The target was a bacterial YbjN domain-containing protein: MATSVEDLEMYLDRLERRYERQPDGTLLVAFGPGQPPVALRVAPPVALAQAEIGPCPPDTGADAERAALLYRRLLELNASGLVHAAYGIERHQGRGHIVLASAVELANLDLNELEAVLADLDIALAEHVPELRRLVSDDTPREGAR

The starting design was a minibinder of 80 residues: SSGLTPRMLHRKLSAALDRLLRVIEKYPGIPPELRDEVIAVKRKLEAIDPDSRDAVGRIEDEYGKVVVKVVREVRRLEAQ

The site combined the target's N78 to H84 stretch, where a helix runs into a loop, with a target helix bearing acidic residues (E115, D120, D122, E127) around nonpolar ones (A116, A119, I123). The binder met it with helices 1 and 3. All structures and outcomes here were predicted computationally, and none was tested by experiment.

Trial 1 made A16->L in helix 1 and E60->N in helix 3. A16 had rested on target G81, while E60 only grazed target V83 and H84. Taken on its own, the prediction was that this variant may well bind less tightly than the starting design. L16 spread across target G81, L82 and V83, but binder L13 and Y63 lost their packing on V83, and binder V23 left target I123. The larger side chain may have displaced its neighbours.

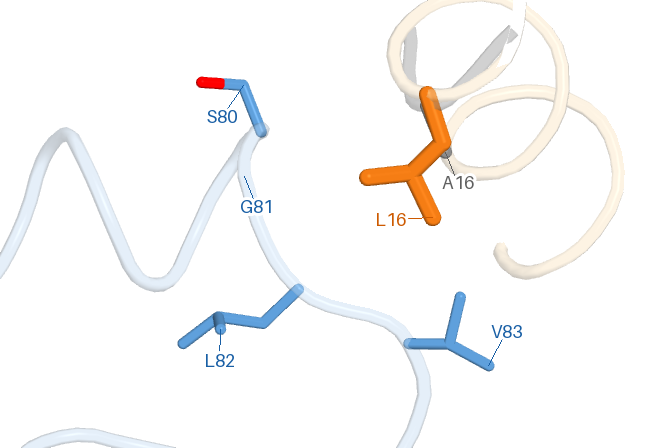
A16->L beside target G81, L82 and V83, with the old side chain gray, the new one orange and target residues blue. Each close-up shows one of several predicted models, with close polar atoms joined by dashes; only those that persist from model to model count as bonds in the text.

Trial 2 paired R19->L with E60->I. R19 had formed a salt bridge with target E127, and E60 lay at the fringe of the target loop. With these edits, predicted binding came out weaker than for the working design, which was still the starting sequence. L19 settled on target I123 and I60 on target V83. The added nonpolar contact perhaps failed to repay the lost charge pair.

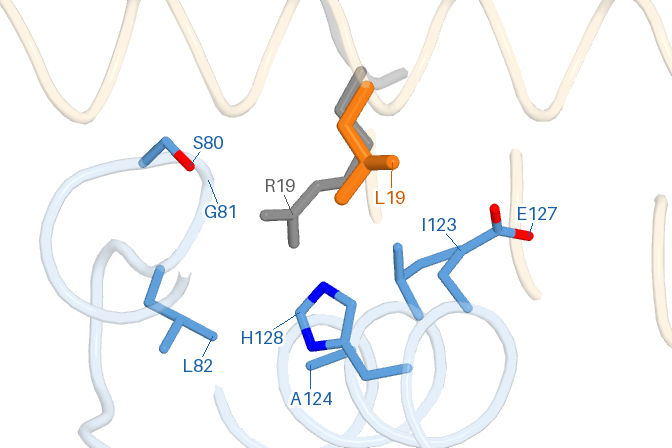
R19->L near target I123, A124 and E127.

Trial 3 put V67->P and V71->R into helix 3. Both valines had touched target A119, and V71 also reached target D122 and I123. The pair registered as a large predicted regression from the working design. No reliable binding arrangement emerged, so there were no contacts to read. Proline lacks the backbone hydrogen a helix needs and may have distorted helix 3, though the arginine could also have contributed.

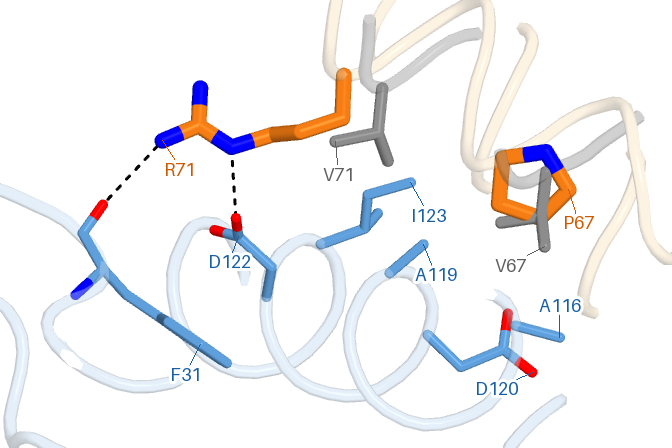
V67->P and V71->R with target A119, D120, D122 and I123.

Trial 4 made R75->F. R75 had paired with target D122 while sitting close to the like charge of target R17. Taken alone, this edit may well loosen binding relative to the working design, according to the prediction. F75 made only faint contact with either residue. Losing the salt bridge apparently cost more than removing the repulsion gained.

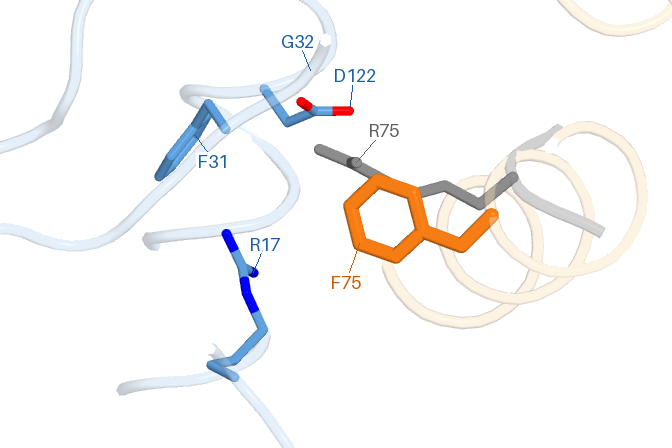
R75->F near target R17 and D122.

Trial 5 combined R22->A and V67->F. R22 had brushed target E127, and V67 sat against target A119. With both edits, modelled binding came out far weaker than for the working design. The binder could not be placed with confidence. A plausible cause was too little room for an aromatic ring against the target helix, although the loss of R22 was not tested separately.

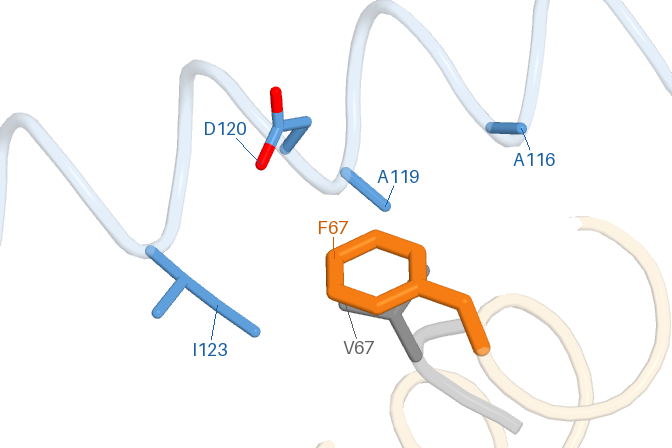
V67->F with target A116, A119, D120 and I123.

Trial 6 made S14->G and V23->T in helix 1. S14 had no lasting contact with the target, and V23 leaned on target I123. The result was a predicted improvement on the working design, and both edits were carried forward. T23, similar in shape to valine but more polar, still met I123, and G14 stayed out of contact. The contacts did not explain the gain.

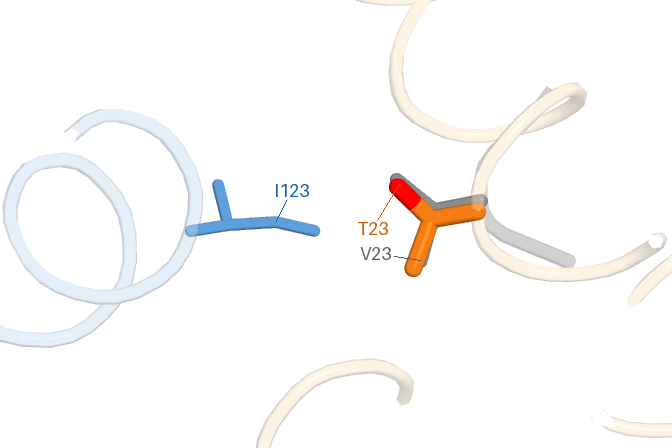
V23->T beside target I123.

Trial 7 paired R11->H with Y63->L. R11 had skimmed target A79, whereas Y63 lay against target D120 and hydrogen bonded to it. As modelled, this variant may well bind far less tightly than the working design. H11 remained marginal, and L63 held no stable contact. Leucine has neither tyrosine's reach nor its hydroxyl, so losing the bond to D120 was the likelier cause.

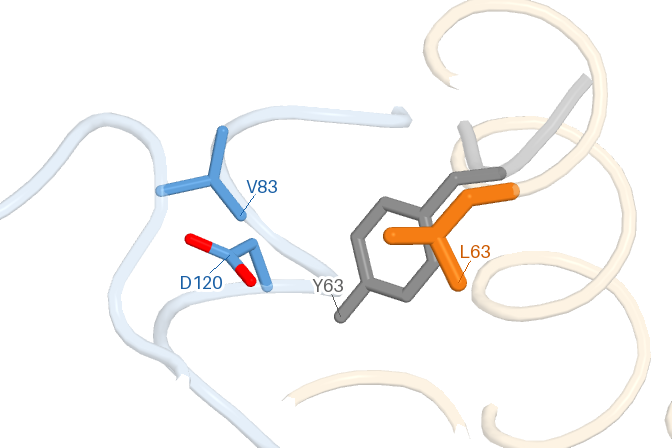
Y63->L with target V83 and D120.

Trial 8 made R11->P, replacing a side chain that only just reached target A79. With this edit, predicted binding came out about equal to that of the working design, which was retained. P11 made no consistent contact. The arginine seemed to contribute little, and this part of helix 1 appeared to tolerate even proline.

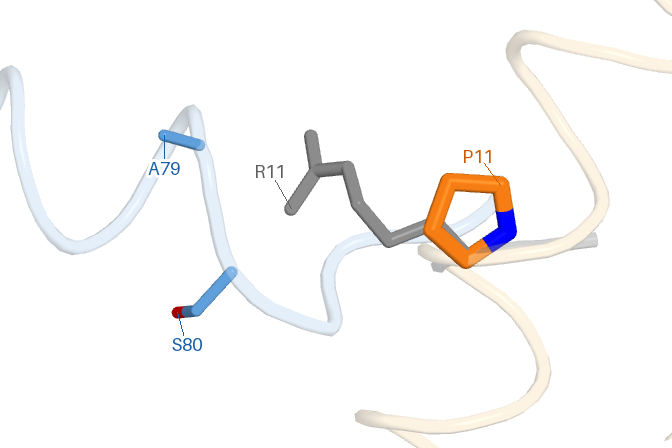
R11->P near target A79 and S80.

Trial 9 combined R11->Q and E60->R. Both old residues were peripheral, R11 by target A79 and E60 by target V83 and H84. The computed result was essentially no change from the working design, and neither edit was kept. Q11 lost touch with the target, R60 grazed V83, and binder K12 lost its hydrogen bond to the backbone of target L82. Charge at position 60 seemed to matter little.

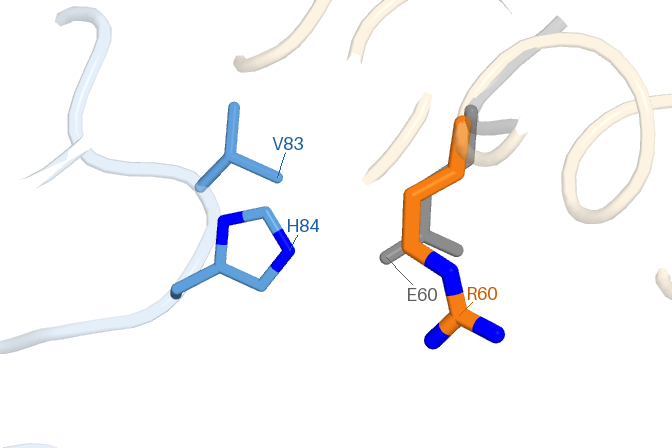
E60->R beside target V83 and H84.

Trial 10 made A15->G and G64->K. A15 had rested on target S80, and G64 had scarcely reached target A116. Taken on its own, the prediction was that this variant may well bind more tightly than the working design, and both edits were adopted. K64 lay along A116 and formed a salt bridge with target E113. G15 only brushed target G81, while binder K12 gained packing on target L82 and V83. Lysine plausibly suited the acidic helix, and glycine may have let the loop sit closer, but their effects were not separated.

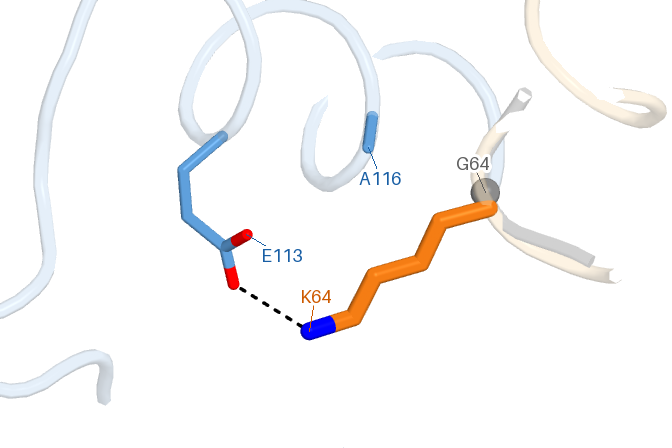
G64->K with target E113 and A116.

Trial 11 paired K12->I with R19->Q. K12 had hydrogen bonded to the target backbone at N78 and L82 and lain against L82 and V83. R19 by now bonded to the backbone of target G81 and stretched over target I123, A124 and E127. With these edits, computed binding came out weaker than for the working design. I12 still covered the loop and made a backbone hydrogen bond with G81, but lysine's bonds were gone. Q19 kept G81 and E127 and bonded to target H128, yet left I123 and A124. Binder R75 also lost its salt bridge. Shorter, uncharged side chains probably suited this acidic site less well.

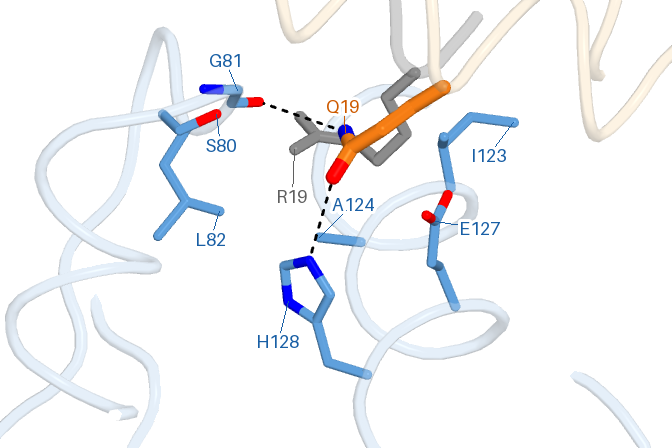
R19->Q among target G81, I123, A124, E127 and H128.

Trial 12 made E60->R by itself. In the working design, E60 now touched target H84 and hydrogen bonded to it. The edit registered as no real change in predicted binding and was not kept. R60 merely skirted target V83 and H84, binder Y63 gained packing on target D120, and binder K12 lost it on V83. The bond to H84 therefore looked dispensable.

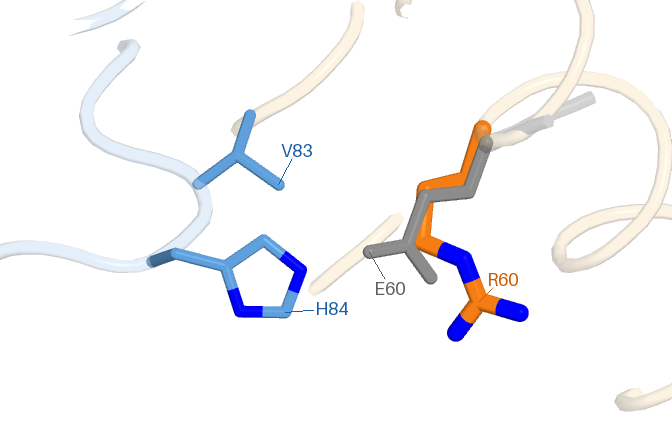
E60->R near target V83 and H84.

Trial 13 made R11->T and G15->N. R11 had no persistent target contact, and G15 lightly met target G81. On the prediction, this variant may well bind less tightly than the working design. T11 stayed clear of the target, N15 pressed on target S80, and binder K12 lost its packing on target L82. Since position 11 had tolerated other edits, crowding at position 15 was the more likely explanation.

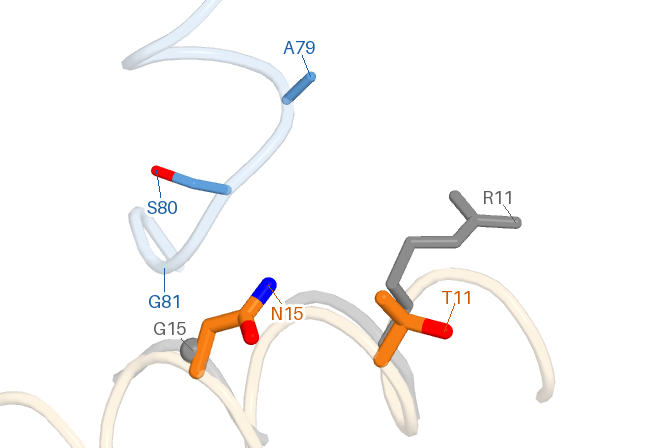
G15->N and R11->T with target A79, S80 and G81.

Trial 14 made L4->Y in the loop before helix 1, where L4 had grazed target V83. With this edit, modelled binding came out about equal to that of the working design, which stayed in place. Y4 approached target L82, V83 and A85, but only glancingly, presumably too loosely for the larger ring to help.

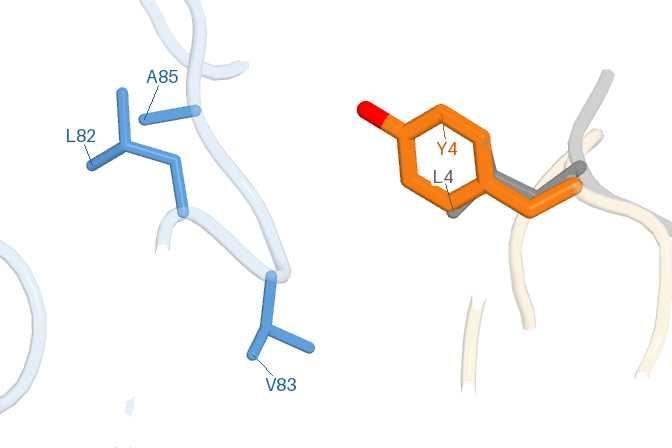
L4->Y near target L82, V83 and A85.

Trial 15 combined V67->I and R72->P. V67 had sat on target A119, and R72 had formed a salt bridge with target E115. The outcome was a predicted regression from the working design. I67 kept A119 and added target D120, while P72 had no lasting contact. The lost salt bridge, a proline within helix 3 and extra bulk at position 67 could each have played a part.

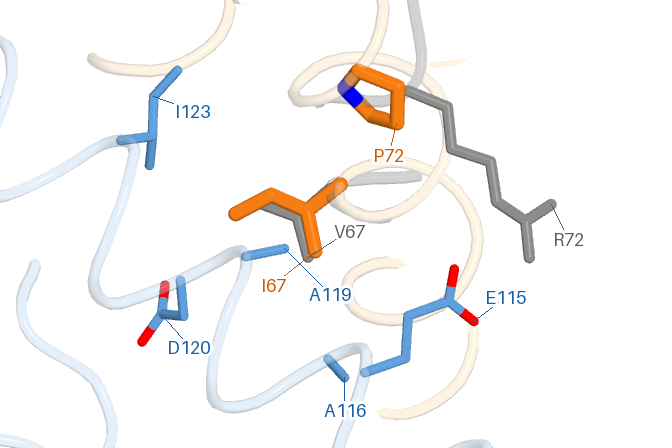
V67->I and R72->P with target E115, A119 and D120.

Trial 16 made E60->H, replacing the glutamate that hydrogen bonded to target H84. Taken alone, the edit gave a variant expected to bind about as tightly as the working design, and it was not adopted. H60 also bonded to H84 and rested on target V83. Binder K64 gained contact with H84, while binder K12 slipped off V83. These exchanges may have been minor or may have cancelled out.

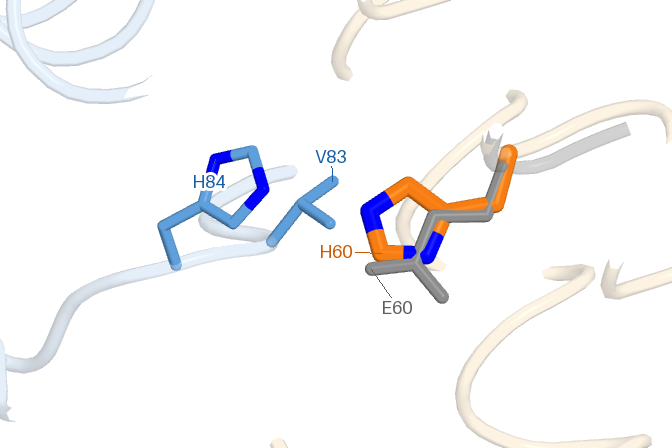
E60->H beside target V83 and H84.

Trial 17 made V71->H. V71 had nestled against target A119, D122 and I123. With this edit, predicted binding came out stronger than for the working design, and it was carried forward. H71 kept that packing and added a hydrogen bond to D122. Binder R75 traded its salt bridge with D122 for a bond to the backbone of target E16, and binder A16 and T23 lost contact with target G81 and I123 respectively. Histidine probably suited this mixed patch because its ring can both cover nonpolar surface and bond to a carboxylate.

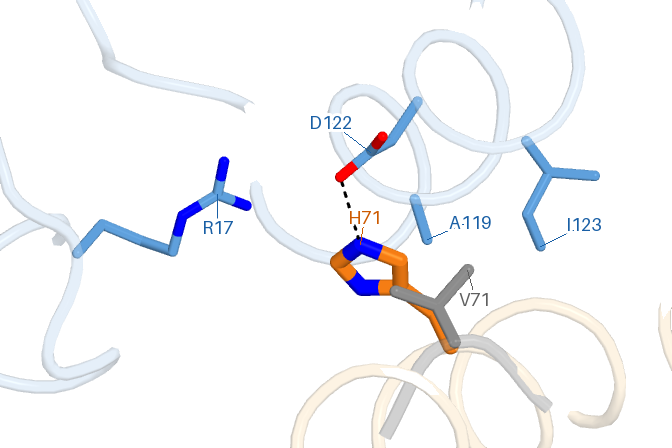
V71->H with target R17, A119, D122 and I123.

Trial 18 paired R11->P with Y27->H. R11 had skimmed target A79 and S80, and Y27, in a binder loop, had no regular target contact. The pair registered as no appreciable predicted change from the working design and was not kept. Neither new residue engaged the target. Binder K64 gained packing on target E113 and binder R75 lost its bond to target E16, shifts that apparently had little net effect.

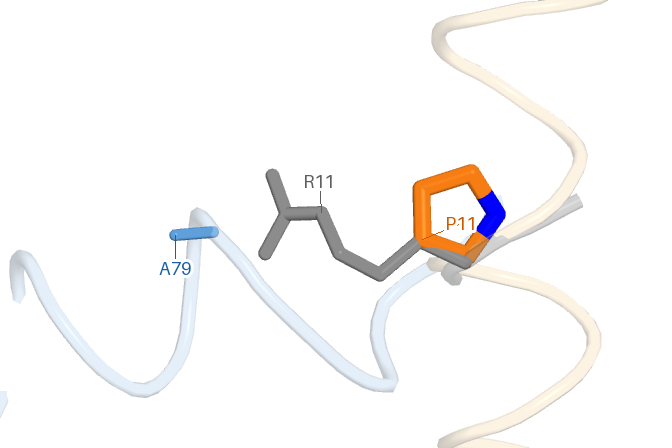
R11->P near target A79.

The best design overall carried S14->G, A15->G, V23->T, G64->K and V71->H. Its interface was modelled with confidence, and it was predicted to bind far better than the starting design.

Its sequence was: SSGLTPRMLHRKLGGALDRLLRTIEKYPGIPPELRDEVIAVKRKLEAIDPDSRDAVGRIEDEYKKVVVKVHREVRRLEAQ

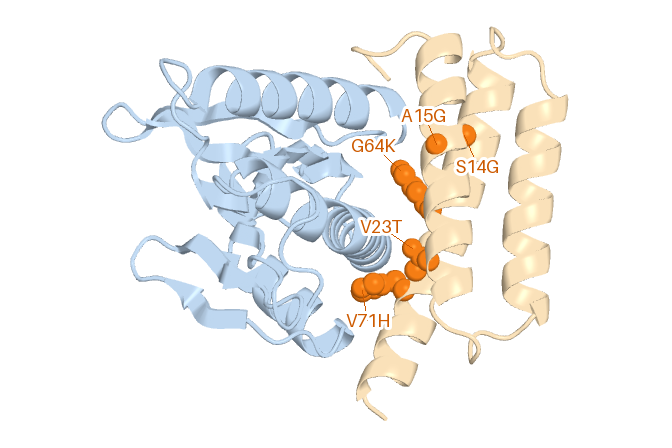
The whole final complex, with the target pale blue, the binder pale orange and side chains that differ from the start as orange spheres.

The predictions favored a binder that met the target's acidic helix with positive charges and hydrogen bond donors arranged around compact nonpolar residues. On binder helix 3, that meant tyrosine at 63 for target D120, lysine at 64 for target E113, histidine at 71 for target D122 and arginine at 72 for target E115. Valines at 67 and 68 covered target A119 and A116, and arginine at 75 reached the target backbone at L15 and E16. On helix 1, they favored long basic side chains: K12 bonded to the target backbone at N78 and L82, R19 linked target G81 and D120, and R22 paired with target E127. Binder L13 and L20 supplied nonpolar contact with target V83 and I123.

The predictions went against variants with larger residues at binder positions 15, 16 or 67, proline in helix 3, or uncharged replacements for K12, R19, R72 or R75, and strongly against the one lacking Y63. Most of that evidence came from paired edits, so individual blame remained uncertain. Binder positions 4, 11, 27 and 60 accepted some substitutions, but offered no predicted gain.